Target, small ribosomal subunit protein eS24 from a Candidatus Bathyarchaeota archaeon: MSKLSIRKVKTLENPLLYRKEYVLAIIHDASSTPSRDTLREEISKQLGVNKDLVVVRKIKTDFGTNVAKVEVHVYDSREKMLEIEPEYILRRNKIIESKK

Starting nanobody (VHH), numbered sequentially along the chain: QVQLVQSGGGLVQAGGSLRLSCAASVRLSDDVLMGWYRQAPGKQRELVADILSDGGPFYADSGKGRFTISRDNAKNTVYLQMNRLKPEDTAVYYCHAMDLIRLKELAWGQGTQVTVSS

Predicted starting complex, target first:
């Protein structure tokens, strides 16, 4: 059970790319930085959106901090997400399978 | 720089209530995240609750349903109302301020002991 305080730092609507773009501050316990899958789960819950449309683009954490800066895209549809988001990002988010 | 001065702790019987206060030395912008942490003996400091002017409160599970965080911007003060206290709530409670735009810690309060007797 994740206990993450998530705060919006910046929000941008990007209708040309069929997505909303967020910069989030993720306040987590003194443990390690949350995984991308944990972030997608908690972000989707707190934003009230479908987890399958949430892409974690970038995670930045300074050593010794309980705060992570996370860049996130939330797409309008899976079709647009698969068309627009780079394949390697989709794989990192486990939205598509890793190549064998 | 920013100083946070805490008050309101003490000794209370289980089931009782306490209200913690944290006053800032200067006016803090709406982008400053104010929060309460606690540290029990032999344990890591843990988040209890935080609040942003326009983002509302967040509560960690430990105090959810029993604790209420609030912010009075006119007084530059954040409060933690703690109800139905349990011995497990015994800890030093710390106020914290963070600049969300810069993602930079601004200050910690001096700490306030809360002791809940059974």
């Amino acid at each position: 059970m994740s206990k993450l305080s998530i705060r919006k730092v910046k929000t941008l609507e990007n209708p040309l790319l069929y997505r909303k773009e967020y910069v989030l501050a993720i306040i987590h316990d003194a443990s390690s930085t949350p995984s991308r899958d944990t972030l997608r789960e908690e972000i989707s819950k707190q934003l009230g959106v479908n987890k399958d449309l949430v892409v974690v683009r970038k995670i930045k954490t300074d050593f010794g901090t309980n705060v992570a800066k996370v860049e996130v895209h939330v797409y309008d549809s899976r079709e647009k997400m698969l068309e627009i988001e780079p394949e390697y990002i989709l794989r990192r988010n486990k939205i598509i399978e890793s190549k064998k | 720089q920013v100083q946070l001065v805490q008050s309101g702790g003490g000794l209370v019987q289980a089931g009782g209530s306490l209200r913690l206060s944290c006053a800032a030395s200067v006016r803090l912008s709406d982008d400053v995240l104010m929060g309460w942490y606690r540290q029990a003996p032999g344990k890591q400091r843990e988040l209890v609750a935080d609040i942003l002017s326009d983002g509302g409160p967040f509560y960690a599970d430990s105090g959810k349903g029993r604790f209420t965080i609030s912010r009075d911007n006119a007084k530059n003060t954040v409060y933690l109302q703690m109800n139905r206290l349990k011995p497990e709530d015994t800890a030093v409670y710390y106020c914290h301020a963070m600049d969300l735009i810069r993602l930079k810690e601004l200050a910690w309060g001096q700490g306030t002991q809360v002791t809940v007797s059974s």

The site was mainly a sheet surface on the target, with nonpolar V9, A25, I27 and V67 lying among S5 and the positively charged R7 and K69. Loop residues, including L4, H28, D29 and N66, bordered it. All structures and binding changes here were computed, and none was observed in an experiment.

The template is the best design so far. Mutations are always in the binder, and the residues they contact belong to the target.

## Mutant 1: D50->Y/F58->V

In CDR2, D50 hydrogen-bonded to S5 and held R7 through a salt bridge and a backbone hydrogen bond, while F58 packed against L4 and S5. This pair of mutations weakened predicted affinity. No reliable pose emerged, and either the lost charge or the lost ring could have been responsible.

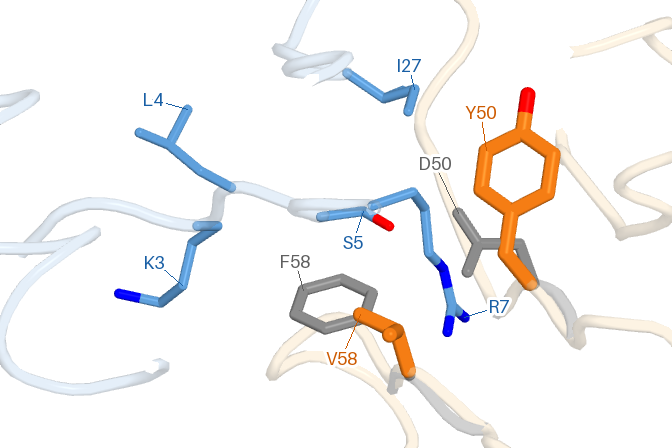
D50->Y/F58->V overlaid on the template pose near target L4, S5 and R7, with old side chains gray, new ones orange and target residues blue. Dashes in these pictures mark polar contacts in a single prediction; the text counts only contacts that most of the models share.

## Mutant 2: F58->T/L103->W

F58 rested on L4 and S5, and L103 in CDR3 lay against K69. Predicted affinity was roughly maintained, so the template stayed. The binder docked differently, with T58 on D29 and W103 on V67, A68 and K69. The broad tryptophan may have made up for the ring removed at 58.

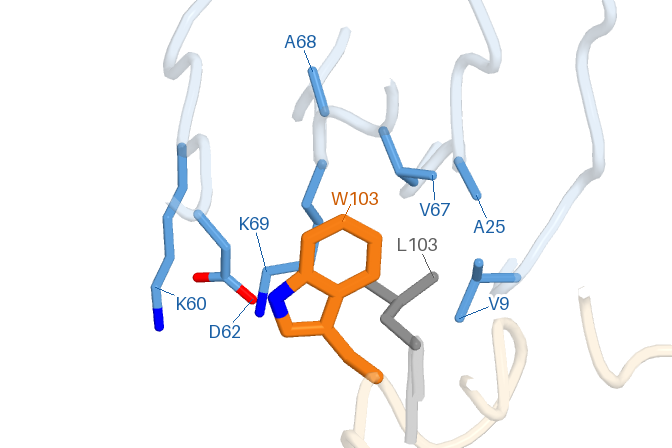
L103->W with target V67, A68 and K69.

## Mutant 3: D50->E

This lengthened the acid that bound S5 and R7 by one methylene. Following the mutation, the modelled complex was less stable. The pose shifted and E50 hydrogen-bonded to N66 instead. L47, F58 and L100 found new packing, but L33 and G55 lost R7. Charge alone was apparently insufficient without aspartate's shorter reach.

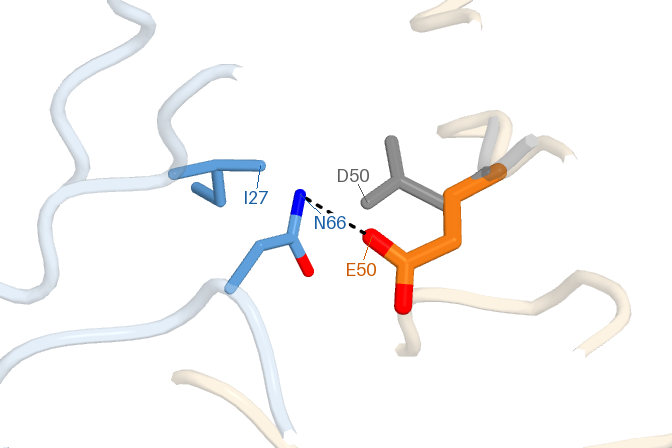
D50->E near target I27 and N66, with the old binder overlaid on the new pose.

## Mutant 4: L52->K/G55->F

Both CDR2 residues touched R7, L52 by packing and G55 through a backbone hydrogen bond. As a result of the mutations, predicted affinity decreased sharply, and the binder had no convincing placement. Lysine may have repelled R7, or phenylalanine may have crowded the loop.

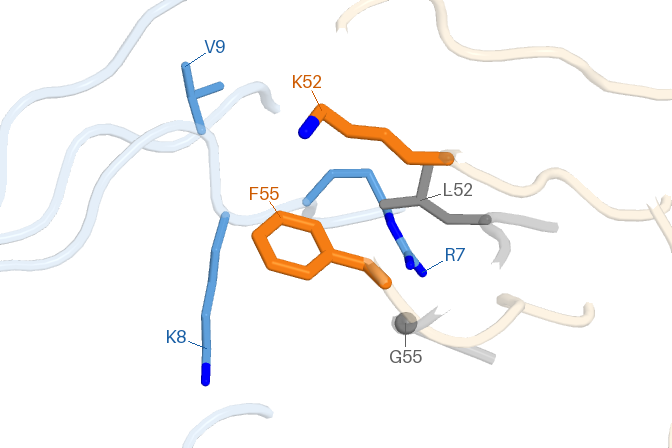
L52->K/G55->F beside target R7, K8 and V9.

## Mutant 5: I51->L/F58->S

I51 in CDR2 only grazed R7, whereas F58 covered L4 and S5. After these mutations, computed affinity was much lower, with no dependable pose. Serine offers little of a ring's packing surface, although leucine could also have disturbed the support for CDR2.

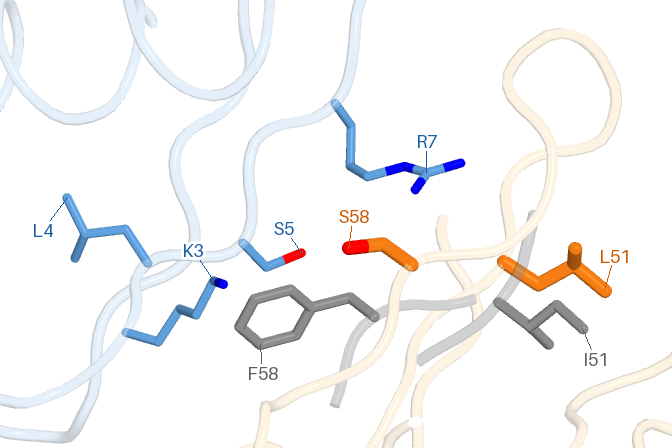
I51->L/F58->S near target L4, S5 and R7.

## Mutant 6: G56->Y/L100->W

G56 in CDR2 made a backbone hydrogen bond to R7, and L100 in CDR3 packed against the same arginine. The mutant was expected to bind far less avidly than the template. Its pose was uncertain, but two large aromatics around R7 may have been too much bulk.

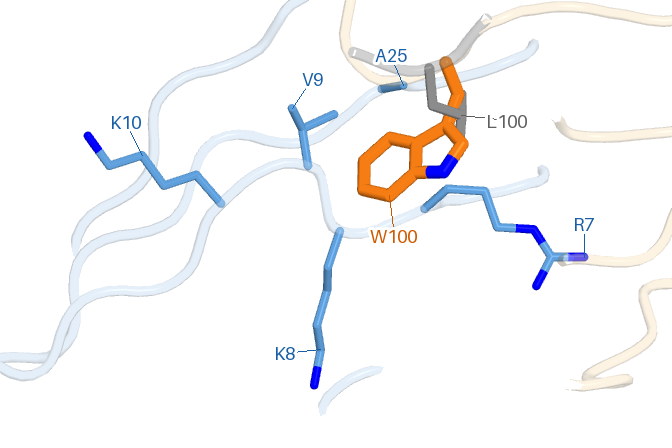
L100->W overlaid on the template pose near target R7, V9 and A25.

## Mutant 7: F58->Y

This added a hydroxyl to the ring lying on L4 and S5. It weakened predicted affinity. In the shifted pose Y58 had no lasting contact, and the binder lost L33's packing on R7 and the hydrogen bonds from Y37 to N66 and D50 to S5. The original spot seemed to lack room or a partner for the hydroxyl.

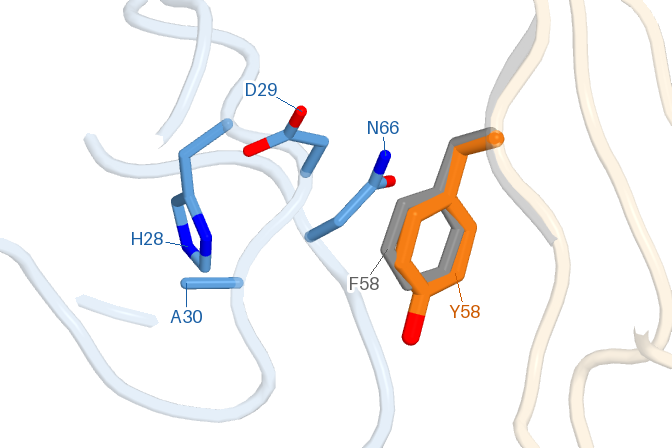
F58->Y near target H28, D29 and A30, with the old binder overlaid on the new pose.

## Mutant 8: D50->G/F58->D

D50 bound S5 and R7, next to F58 on L4 and S5. Predicted affinity worsened greatly, and no pose could be trusted. An acid at 58 presumably replaced neither the salt bridge from 50 nor the ring's nonpolar surface.

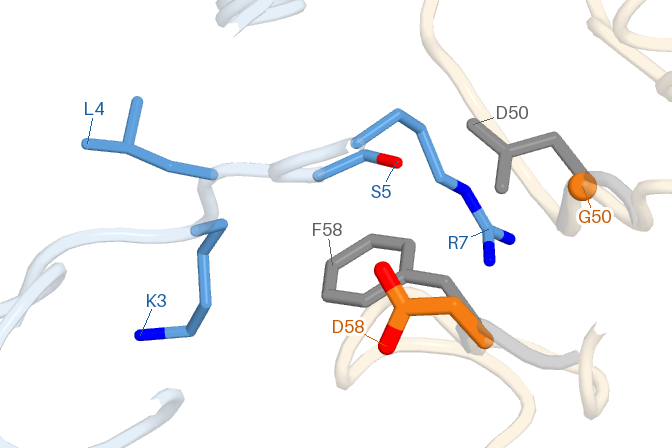
D50->G/F58->D overlaid on the template pose near target L4, S5 and R7.

## Mutant 9: D50->P/L103->G

These mutations replaced the partner of S5 and R7 and the leucine against K69. Following them, the modelled complex was far less stable and had no well-defined pose. Proline removes the charge and constrains the backbone, while glycine leaves no side chain to pack, so both were plausible causes.

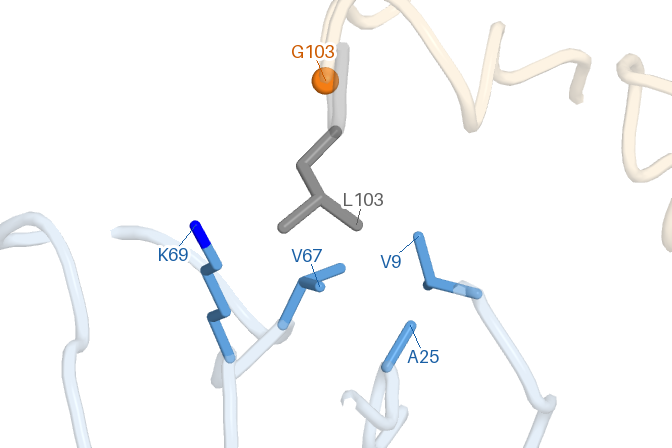
L103->G overlaid on the template pose near target V9, A25 and K69.

## Mutant 10: L52->V/G55->N

L52 packed on R7, and G55 shared a backbone hydrogen bond with it. With both replaced, computed affinity decreased. The binder took a different pose, in which V52 just brushed K8 while N55 packed on K8 and hydrogen-bonded to its backbone. These contacts seemed a poor exchange for those with R7.

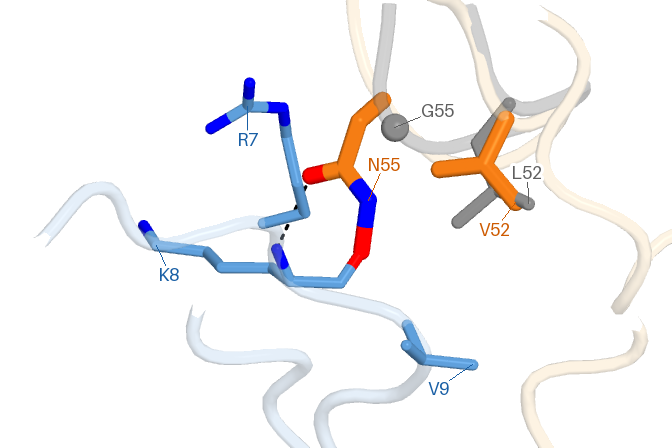
L52->V/G55->N near target R7 and K8, with the old binder overlaid on the new pose.

## Mutant 11: F58->N

Here a small amide replaced the ring on L4 and S5. After this single mutation, predicted affinity was lower and the docking was unresolved. Together with the tyrosine result, this suggested that the original pose relied on a nonpolar ring at 58.

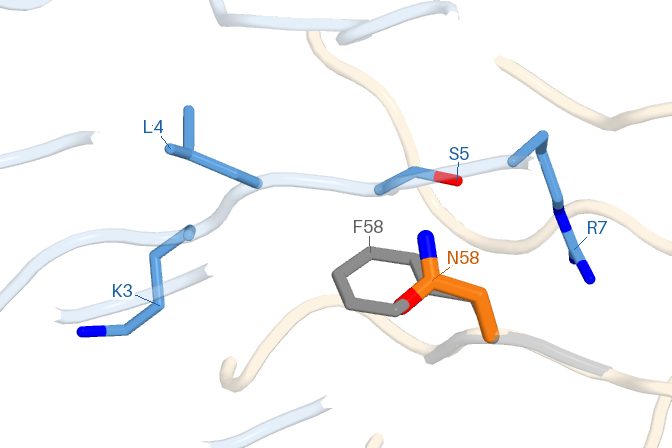
F58->N overlaid on the template pose near target L4 and S5.

## Mutant 12: L33->R

L33 in CDR1 packed against R7 and I27. The arginine mutant was expected to bind much less avidly than the template, and it had no credible pose. A long cation would probably be repelled by R7 and poorly solvated against I27.

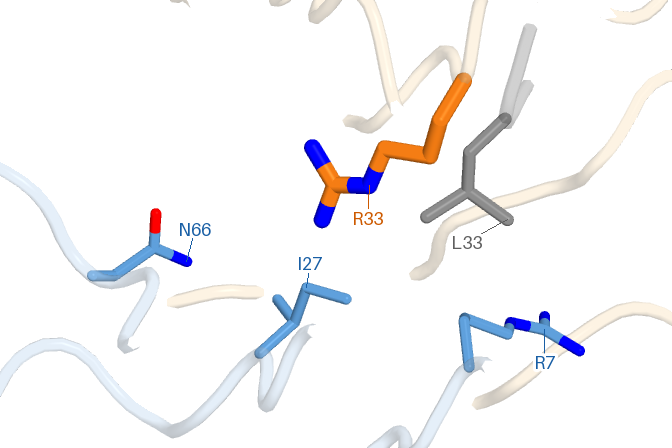
L33->R beside target R7, I27 and N66.

## Mutant 13: L33->H/D50->H

L33 lay on R7 and I27, and D50 bound S5 and R7. The two histidines greatly weakened predicted affinity, leaving the placement uncertain. Histidine is more polar than leucine and lacks aspartate's negative charge, so both ways of holding R7 may have suffered.

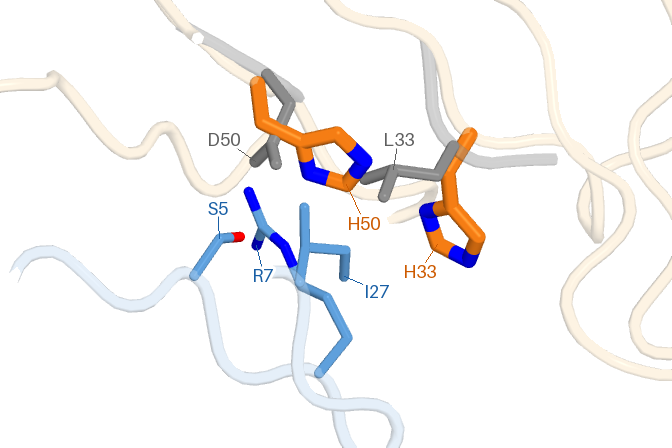
L33->H/D50->H overlaid on the template pose near target S5, R7 and I27.

## Mutant 14: L52->D/L103->F

L52 packed on R7, and L103 on K69. Predicted affinity improved, and this mutant became the template. D52 kept the packing and added a salt bridge to R7, though G55 lost its hydrogen bond there. F103 spread across V9, L24 and A25 as well as K69. Better charge pairing and wider nonpolar coverage could both have helped, but neither was tested alone.

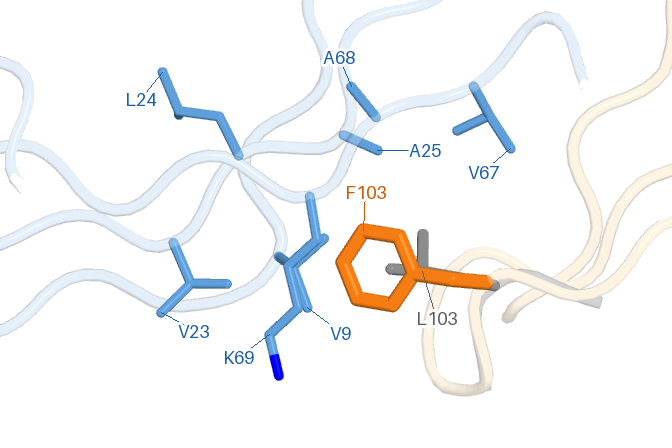
L103->F among target V9, L24, A25 and K69.

## Mutant 15: D52->W/F103->D

D52 now paired with R7, and F103 covered V9, L24, A25 and K69. Following these mutations, the modelled complex was much less stable, with no reliable pose. The acid and aromatic had in effect traded places, probably costing the salt bridge and putting a charge on a largely nonpolar patch.

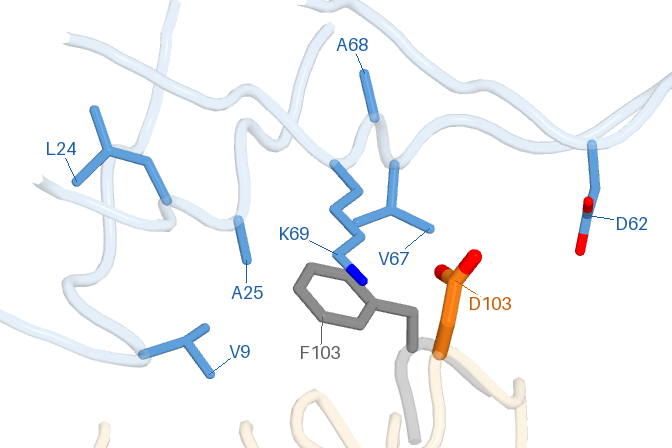
F103->D overlaid on the template pose near target V9, A25 and K69.

## Mutant 16: G56->V/L100->I

G56 reached R7 through a backbone hydrogen bond, and L100 through packing. Computed affinity held about level, and neither mutation was kept. V56 retained the hydrogen bond, so glycine was not essential to it. I100 packed on A25 instead of R7, apparently an even trade in this combination.

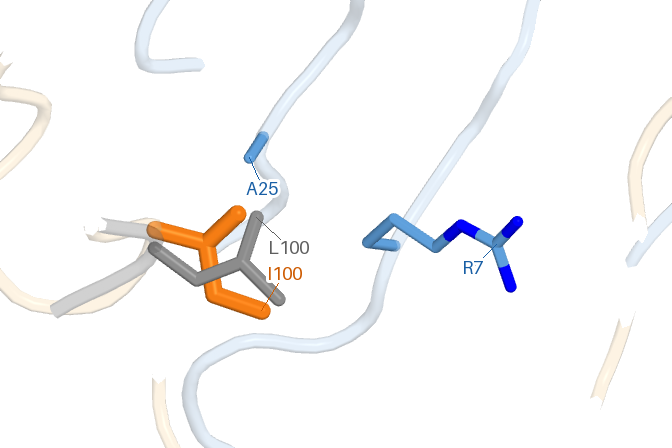
L100->I with target R7 and A25.

## Mutant 17: E105->L

E105 in CDR3 had no persistent contact with the target. After the mutation, predicted affinity was higher, and the mutant became the template. L105 made no steady contact either, but in the framework Y37 gained a hydrogen bond to the H28 backbone and L47 gained packing on I27. The effect was presumably indirect, and the contacts did not show how it arose.

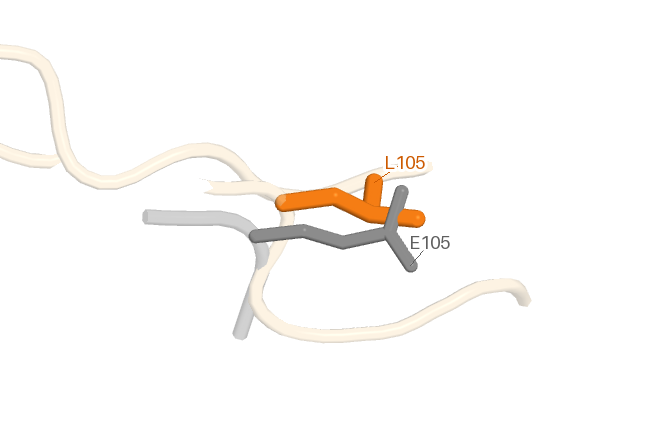
E105->L, with no target residue close enough to draw.

## Mutant 18: D52->N/F103->W

In this template D52 formed a salt bridge with R7, and F103 packed on V9, A25 and K69. The mutant was expected to bind far less avidly. N52 still packed on R7 and hydrogen-bonded to it, but without the charge. W103 kept K69 but left V9 and A25 for K60, V67 and A68. As the pose shifted, Y37 and L47 gave up contacts with I27, H28 and D29 for ones around T65 and N66. Tryptophan had been tolerated in mutant 2, so the lost salt bridge may have mattered as much as the larger ring.

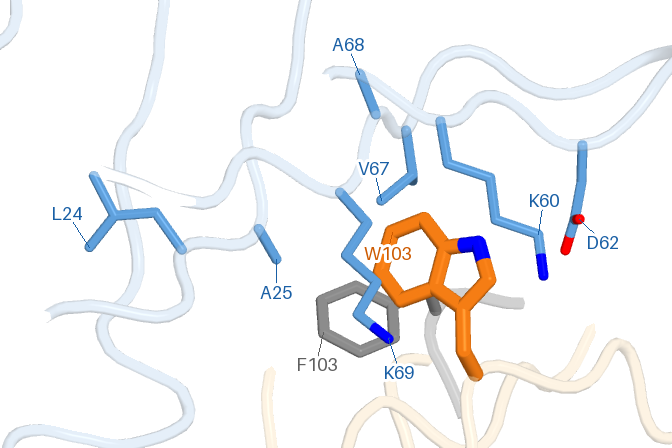
F103->W near target A25, K60, V67, A68 and K69.

## Mutant 19: M98->V/L100->I

In CDR3, M98 packed on I27 and V67, and L100 on R7. The pair improved predicted affinity and was kept. V98 retained both contacts and I100 moved onto A25, while H96 gained a hydrogen bond to N66 and F103 reached V23. Compact, branched side chains may have seated the loop more closely. L100->I had earlier been part of a neutral pair, so it could not take the credit alone.

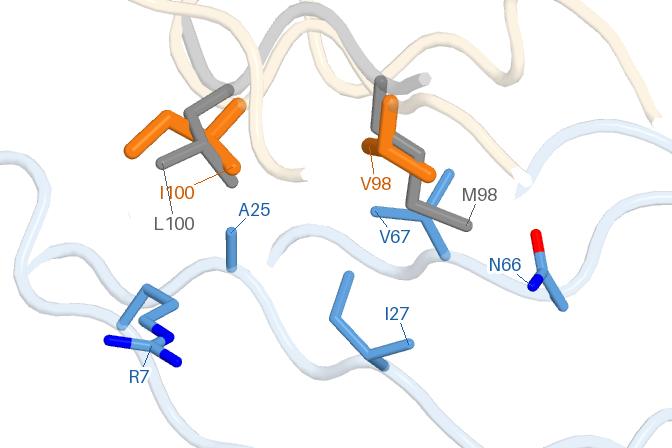
M98->V/L100->I among target R7, A25, I27 and V67.

## The final design

Mutant 19 was the best overall, carrying L52->D/M98->V/L100->I/L103->F/E105->L. It had a confidently modelled interface and was predicted to bind far better than the starting nanobody.

Final sequence: QVQLVQSGGGLVQAGGSLRLSCAASVRLSDDVLMGWYRQAPGKQRELVADIDSDGGPFYADSGKGRFTISRDNAKNTVYLQMNRLKPEDTAVYYCHAVDIIRFKLLAWGQGTQVTVSS

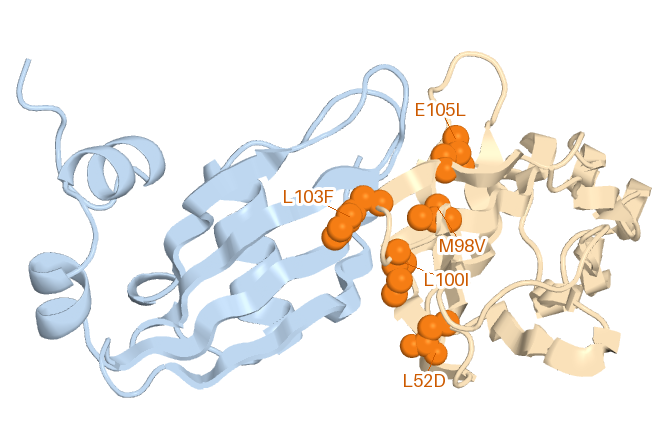
The final complex, with the target pale blue, the binder pale orange and the side chains that differ from the start shown as orange spheres.

## What this target wants

The predictions favored surrounding target R7 with short acids at binder positions 50 and 52, leucine at 33 and a backbone hydrogen bond from 56. On the nonpolar sheet they favored V98 against I27 and V67, I100 against A25, and F103 across V9, V23, A25 and K69, although these were introduced in pairs. Phenylalanine at 58 suited L4 and S5. Framework residues Y37, L47 and H96 held the region around I27, H28, D29 and N66, with D61 pairing with target K3. Leucine was preferred to glutamate at 105 despite making no steady contact.

The predictions argued against positive charge or heavy bulk next to R7, lengthening or removing the acid at 50, and polar replacements for F58 on their own. Mutants with glycine or aspartate at 103 also fared badly, and tryptophan there showed no advantage in either pairing.